Designing a minibinder against the ATP synthase epsilon chain

The target was the epsilon chain of ATP synthase from a Paracoccaceae bacterium, or possibly one domain of it. Its binding site lay mostly on beta strands, bordered by loops and a stretch of helix.

Target sequence: MHFDLVSPEKSVASIEVDAVDLPGVEGDMTAMDGHLPMLTSLRPGFVKARVGGDETRYVVAGGFVEITADSVTVLADEVFPEEEFTTPVLDDLVSRLEETASTKEMQEKDKAEKRLGDAISLRSQISH

Starting binder, 70 residues: SEAEYIFELFLRVAERISPDDGEWIEQFKEQFREPMEEGDPDVDEKIFRLLRRLFERIKEVYREKLEAAQ

Predicted complex (target, then binder):
């Protein structure tokens, strides 16, 4: 299955994988060969690409995923290799998401606050 | 080029989100071709801004489609 992970600024991954774990807004999900076509939004979280026994992890600051029977394409607002996702990087992301939430009302504010909460929860998963 | 690859991926997702209304997508295709055809010295900056605008438009259209499908 072909996996692409891109932002407007760069292509971070373009590789063949066995599976991809995705932080979907409606719940964590796994894409594999033969998955029904779907398109959904991603919350801030880990995208995990699995090849054999190996796993490569990326942090996304939200985005979208398109899944087909033989491909997974993640379009991310921002992407960080796991080793680059440090406390200062997370704090900057949280600050920007706080600002976004402050500009929204009603249902959009609820969605923005959930995104913010998901980003804050990543703090416990950062090793440095 | 890397920018062309990103653009093609964005277009594929855009067409998936908006299969019945592609006029806004065609406008981005034209805007992407213009800098490259003229050999503009600022081409990298223009392409980056275009890719960011396309991404933001994809997010807008996707949100609108979800709200309409409730």
């Amino acid at each position: 299955m072909h996996f692409d992970l891109v932002s407007p600024e760069k292509s971070v991954a373009s590789i063949e994988v066995d599976a991809v774990d995705l932080p979907g807004v409606e719940g964590d999900m796994t894409a594999m060969d033969g998955h029904l076509p779907m398109l959904t939004s991603l919350r801030p979280g880990f995208v995990k690409a699995r090849v054999g026994g190996d796993e490569t992890r990326y942090v996304v600051a939200g985005g979208f995923v398109e899944i087909t029977a033989d491909s997974v394409t993640v379009l991310a607002d921002e992407v960080f290799p796991e080793e680059e996702f440090t406390t200062p990087v997370l704090d900057d992301l949280v600050s920007r998401l706080e600002e976004t939430a402050s500009t929204k009302e009603m249902q959009e504010k609820d969605k923005a606050e959930k995104r913010l909460g998901d980003a804050i929860s990543l703090r416990s998963q950062i090793s440095h | 080029s890397e920018a062309e690859y990103i653009f093609e991926l964005f277009l594929r997702v855009a067409e998936r989100i908006s299969p019945d209304d592609g006029e806004w997508i065609e406008q981005f295709k034209e805007q992407f071709r213009e800098p490259m055809e003229e050999g503009d010295p600022d081409v990298d900056e223009k392409i980056f801004r275009l890719l960011r605008r396309l991404f933001e438009r994809i997010k807008e259209v996707y949100r609108e489609k979800l709200e309409a499908a409730q």

All the structures and binding outcomes here came from computation, and none was measured.

The site offered a nonpolar surface at V6, P8, L39, F64 and L75, with the acids D4, E9, E66 and D77 nearby. The binder met it with helices 1 and 3. Each variant was made from, and compared with, the best design so far, called the reference. Mutations always refer to the binder.

The first variant combined R16→L in helix 1 with L51→Y in helix 3. R16 had grazed target P37, M38 and E66, while L51 had rested on target P8. When both were applied, predicted binding fell sharply. No reliable pose emerged, so contacts could not explain the loss.

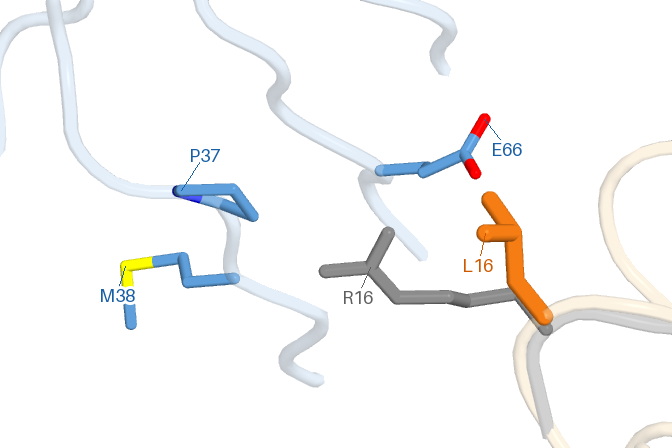
R16→L overlaid on the earlier pose, with the old side chain gray, the new one orange, and target P37, M38 and E66 blue. Throughout, dashed lines are the polar contacts of just the one model drawn; a bond that most other predictions lack is treated as absent in the text.

Next came L9→Q and L51→W. L9, in helix 1, had lain across target D4, V6 and T73, and L51 against target P8. Computed binding was much weaker, again without a dependable pose. Glutamine may have suited the valine surface poorly, or tryptophan may have crowded the proline.

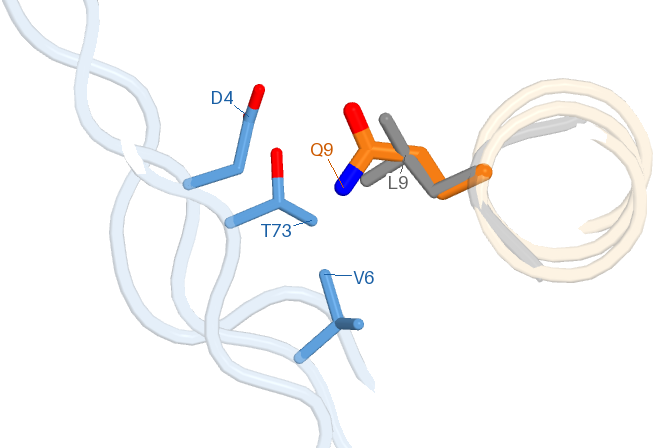
L9→Q overlaid on the earlier pose, beside target D4, V6 and T73.

E2→F and I6→F put aromatic rings near the start of helix 1. E2 had touched target K10 and hydrogen-bonded to the S11 backbone, and I6 had met target V6 and K10. The pair rendered the binder far less potent in the prediction. Its placement was uncertain, but phenylalanine could not have supplied that hydrogen bond and may have been too bulky.

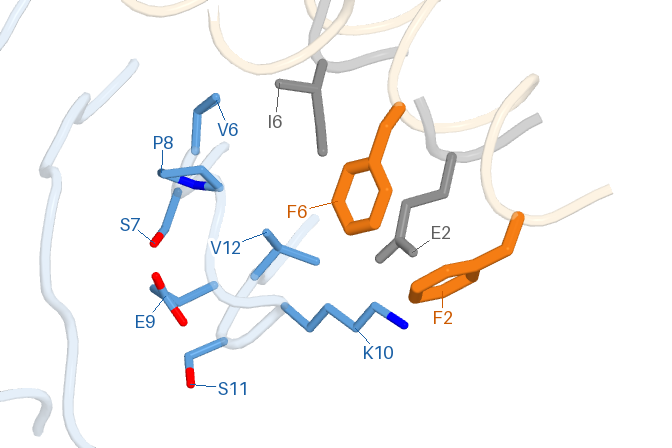
E2→F and I6→F near target V6, K10 and S11.

Another variant joined Y5→N in helix 1 to I58→L and E67→Y in helix 3. Y5 had hydrogen-bonded to target D4 and S14, I58 had brushed target L75, and E67 had no steady partner. It was predicted to bind far worse. L58 reached target F64 and Y67 grazed target K111, but N5 lost contact. Binder I6, R12 and Y62 also lost interactions, suggesting a widespread loosening.

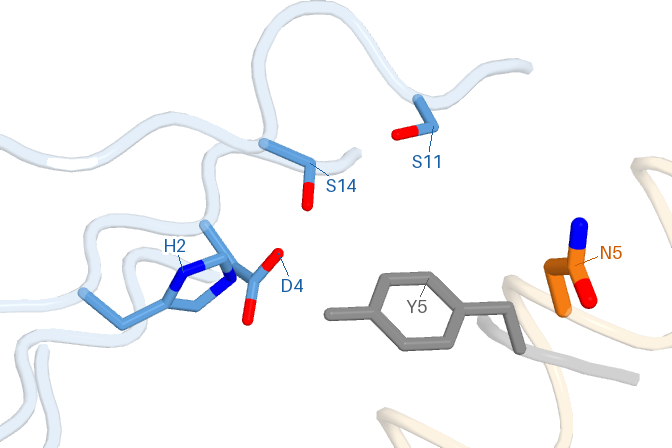
Y5→N with target D4, S11 and S14.

Y5→R and F10→K added positive charges to helix 1. Y5 had bonded to target D4 and S14, and F10 had covered target V6, P8 and L75. Predicted affinity sank below the reference. In a shifted pose, the new lysine bonded to the backbone of target S7 and P8 but left L75, while R5 only skimmed target S11 and binder E2 came away. The new bonds apparently did not repay these losses.

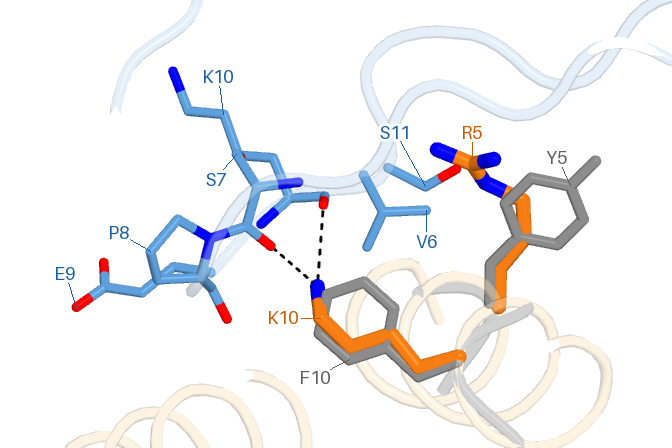
Y5→R and F10→K near target V6, S7, P8 and S11, with the old binder overlaid on the new pose.

E2→N, R52→K and Y62→N followed. E2 had held target K10 and S11. In helix 3, R52 had formed a salt bridge with target E9, and Y62 had covered target L39, T40 and F64. With these applied, modelled binding went down. The pose shifted, leaving N2 free, K52 just reaching target L39 and N62 bonded to target D4. Altering anchors at both ends of the interface may have let the binder slide.

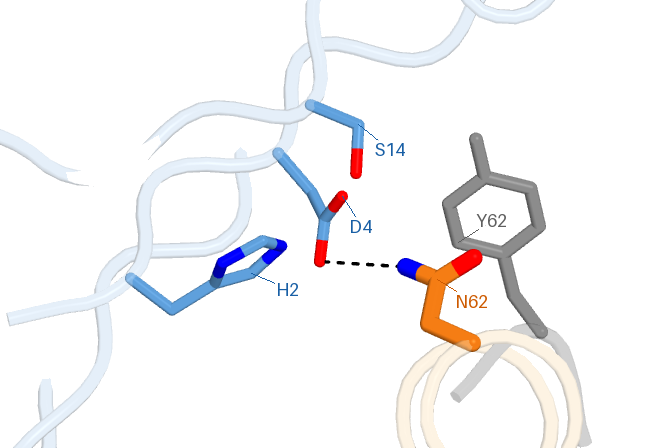
Y62→N near target H2, D4 and S14, with the old binder overlaid on the new pose.

F10→Y, F48→S and L51→Y surrounded one target loop. F10 and L51 had both touched target P8, and F48, in helix 3, had leaned on target E9. The computed result was much weaker binding. Y10 bonded to the target S7 backbone, but S48 had no partner and Y51 scarcely reached P8. Poorer packing around the loop was a likely cause.

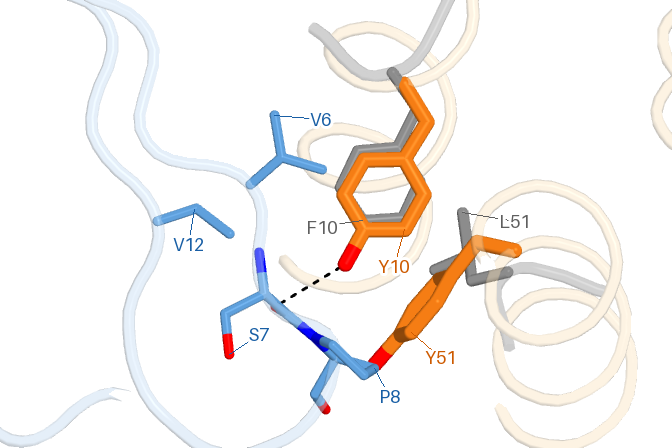
F10→Y and L51→Y near target V6, S7 and P8, with the old binder overlaid on the new pose.

F48→R, K59→H and E67→A all lay in helix 3. F48 had touched target E9, K59 had met target F64 and paired with D77, and E67 had been free. They left the binder about as potent as before in the prediction, and were not kept. R48 bonded to the backbone of target P8 and E9, H59 only grazed target S41 and G63, and A67 stayed free. Binder R52 took over the D77 salt bridge, so gains and losses may have cancelled.

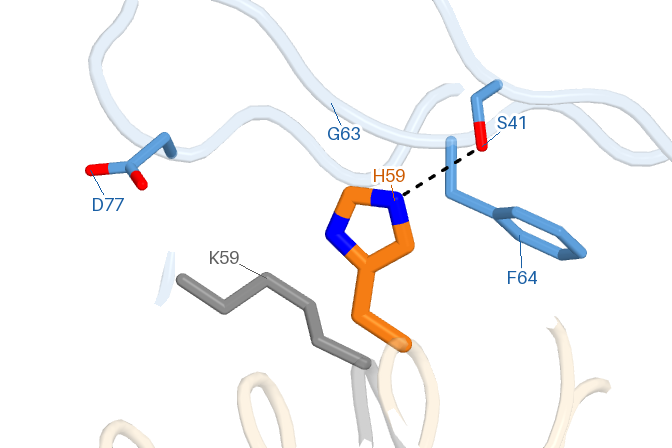
K59→H among target S41, G63, F64 and D77.

F48→R and K59→H were then combined with F55→M, also in helix 3. F55 had rested on target P8, L75, A76 and D77. This variant was predicted to bind better, and all three mutations entered the reference. R48 again bonded to the loop backbone, M55 exchanged target P8 for F64, and H59 now lay against target F64 and hydrogen-bonded to D77. Binder E56 also no longer sat near the like charge of D77. Flexible methionine probably helped the helix settle, although the preceding variant also differed at position 67.

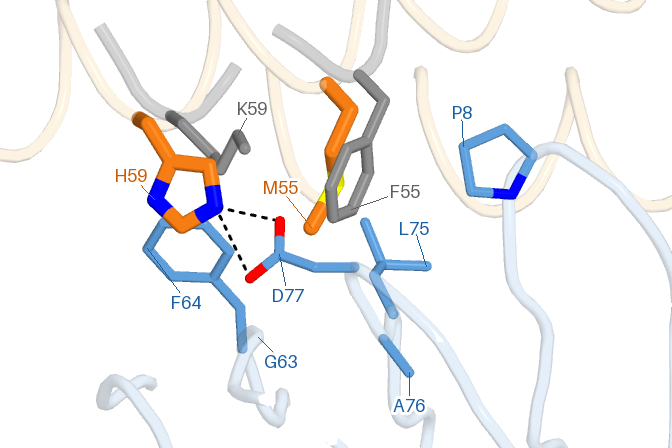
F55→M and K59→H against target F64, L75, A76 and D77.

The next mutations were E2→I, L9→E and R48→I. E2 and R48 had bonded to the target backbone, and L9 had covered target D4, V6 and T73. Predicted affinity dropped far below the reference. The binder took a different pose, with I2 on target E26, the new glutamate paired with target R115, and I48 free. Lost backbone bonds and an acid facing target D4 plausibly disfavored the original arrangement.

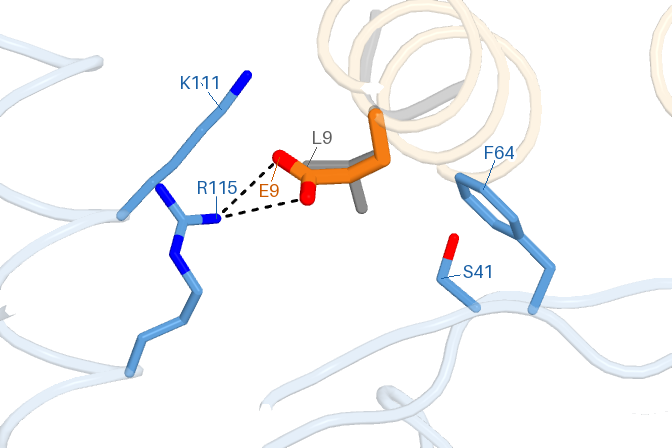
L9→E with target F64, K111 and R115, with the old binder overlaid on the new pose.

E2→K and R52→E reversed two charges, alongside L9→F. E2 had touched target K10 and S11, R52 had paired with target E9, and L9 had covered target D4, V6 and T73. Once these were applied, predicted binding declined. F9 kept the leucine's partners, but K2 lost contact and E52 retained only target P8. Each reversal set a like charge toward a former partner, which probably contributed.

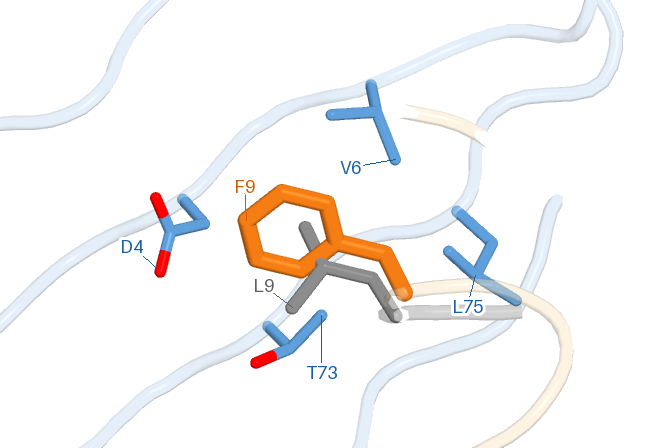
L9→F over target D4, V6, T73 and L75.

R12→Y came with M55→V. R12, in helix 1, had formed a salt bridge with target E66 and a hydrogen bond with T73, while M55 had spanned target F64, L75, A76 and D77. Computation gave much weaker binding. In a different pose, Y12 lay on target D77 and V55 brushed target V6 and T73. Valine may have been too short to fill the methionine's place.

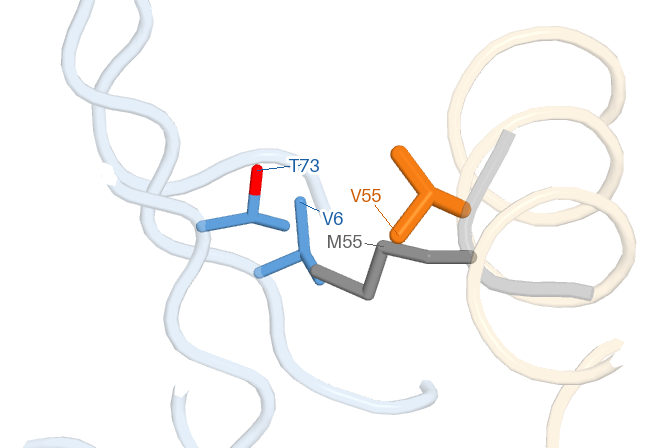
M55→V near target V6 and T73, with the old binder overlaid on the new pose.

Y5→F removed a hydroxyl, and I58→M lengthened a side chain. Y5 had hydrogen-bonded to target D4, and I58 by now rested on target F64. The pair rendered the binder more potent in the prediction, and both were carried forward. F5 moved onto target S11 and M58 stayed on F64. Binder I17, H59 and Y62 gained contacts with target F64, G63 and S41, respectively. Closer packing there may have outweighed the lost bond, though neither mutation was tested alone.

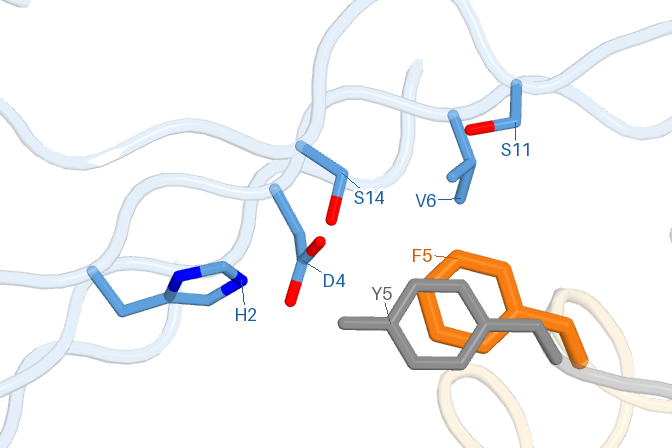
Y5→F beside target D4, V6, S11 and S14.

F10→Y and L51→Q added polar groups where F10 had covered target V6, S7, P8 and L75 and L51 had touched P8. The variant was expected to bind worse. Both new residues kept the same partners, so the contacts did not explain the result. Burying unpaired polar groups was one possible cost.

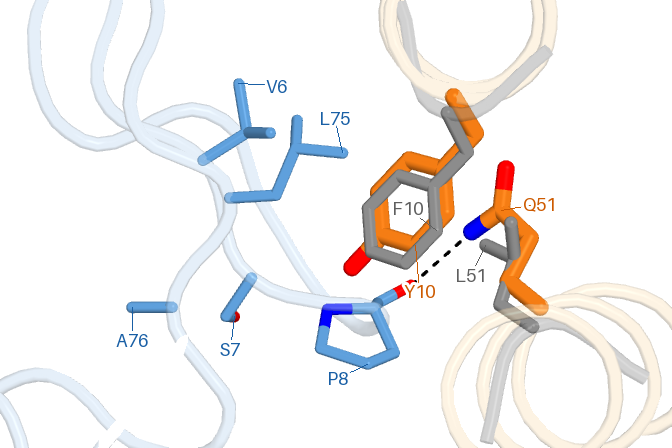
F10→Y and L51→Q around target V6, S7, P8 and L75.

I6→V and I17→K changed opposite ends of helix 1. I6 had met target V6 and K10, and I17 had met target L39 and F64. Modelled affinity fell far below the reference. The new valine retained only target V6, and K17 only target L39. Despite gains elsewhere, reduced packing and a charge beside a nonpolar patch were probably costly.

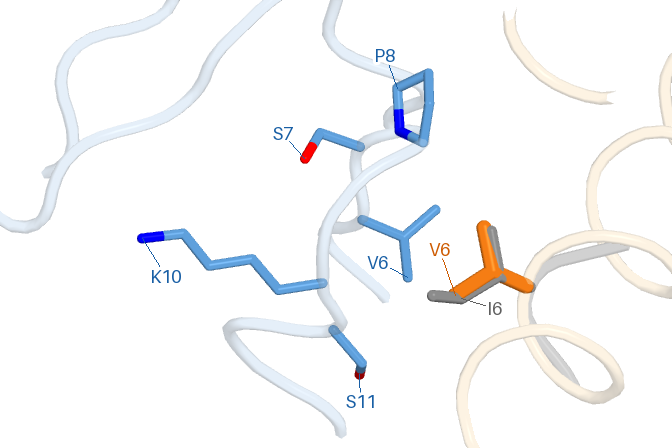
I6→V near target V6, K10 and S11.

F5→Y restored the original tyrosine, together with F10→N and L51→H. F5 had touched target S11, F10 the patch from target V6 to P8 plus L75, and L51 target P8. With these applied, predicted binding stayed about flat, and the reference was retained. N10 kept only target L75, but Y5 regained its bond to target D4 and H51 bonded to the target P8 backbone. These bonds may have offset the missing ring.

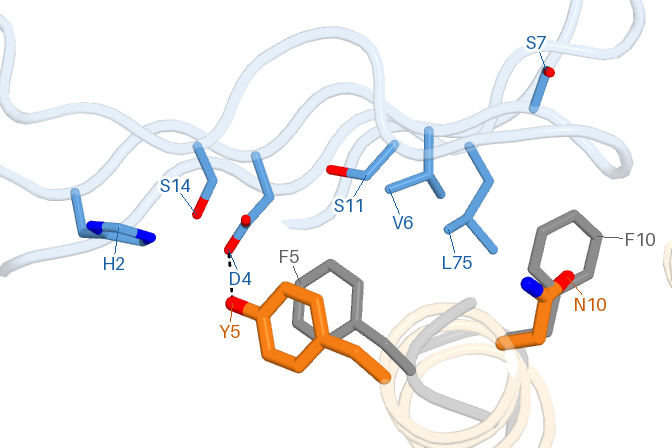
F5→Y and F10→N with target D4, V6, S11 and L75.

R12→A, V13→N and R48→E came together. R12 had engaged target E66 and T73, its neighbor V13 had rested on target L75, and R48 on target E9. Computed binding was far weaker. The binder docked differently, with A12 and E48 free and N13 bonded to target S41 and the G63 backbone. Lost nonpolar packing at position 13 and repulsion from target E9 were plausible causes.

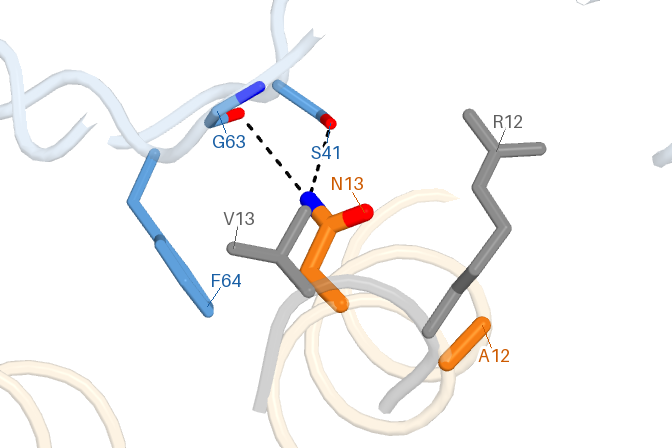
R12→A and V13→N near target S41, G63 and F64, with the old binder overlaid on the new pose.

R12→P, Q31→E and R63→D altered one residue in each helix. R12 had engaged target E66 and T73, Q31 had no steady partner, and R63 had pressed against the like charge of target K111. They rendered the binder more potent in the prediction, and all were kept. D63 formed a salt bridge with K111, though it lay near acidic target E108. P12 merely grazed target E66, and E31 stayed free. Turning repulsion into attraction was the likeliest benefit, but it was not isolated, and proline, which usually strains helices, may simply have been tolerated.

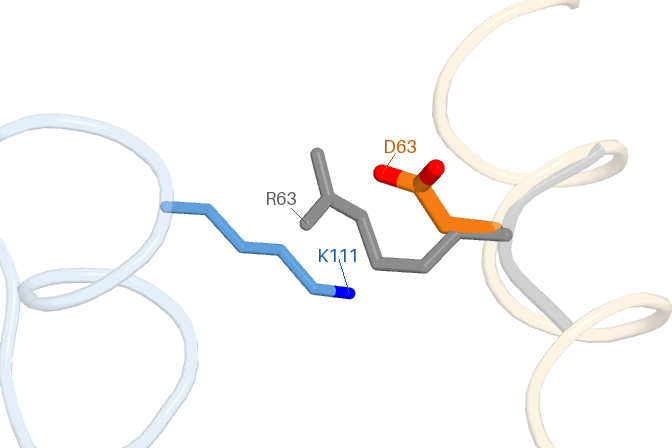
R63→D beside target K111.

That variant was the best overall and was predicted to bind far better than the starting design. It carried Y5→F, R12→P, Q31→E, F48→R, F55→M, I58→M, K59→H and R63→D.

Final binder: SEAEFIFELFLPVAERISPDDGEWIEQFKEEFREPMEEGDPDVDEKIRRLLRRLMERMHEVYDEKLEAAQ

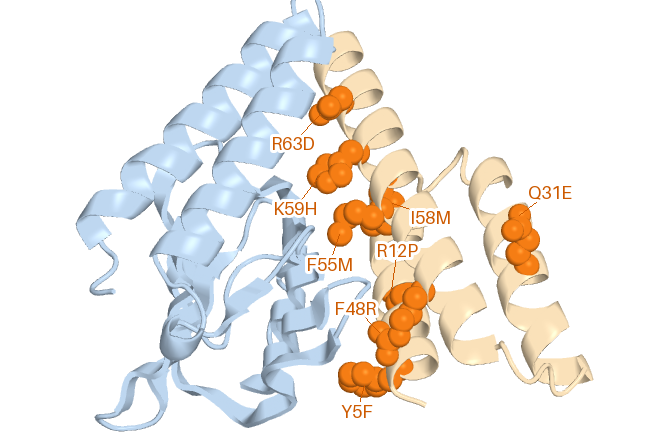
The final complex, with the target pale blue, the binder pale orange and side chains that differ from the start as orange spheres.

Against this target, the predictions favored a nonpolar core built from two helices. In helix 1, binder I6, L9, F10, V13 and I17 covered target V6, P8, L75, L39 and F64, with F5 on target S11. In helix 3, L51 met target P8, while flexible methionines at 55 and 58 and aromatic Y62 gathered around target F64.

At the rim they favored matched polar partners: glutamate at binder position 2 for the target S11 backbone, arginines at 48 and 52 for the target P8 and E9 loop, histidine at 59 for target D77, and acids at 63 and 67 for target K111. The salt bridge from position 12 was dispensable.

Because mutations came in groups, the warnings remained tentative. The predictions disfavored variants that replaced binder E2, put acids at 9, 48 or 52, put tyrosine or tryptophan at 51, shrank 6 or 55 to valine, or made 13 or 17 polar. Polar residues at 10 and 51 broke even in only one combination, which added hydrogen bonds at 5 and 51, so nonpolar side chains remained the safer choice there.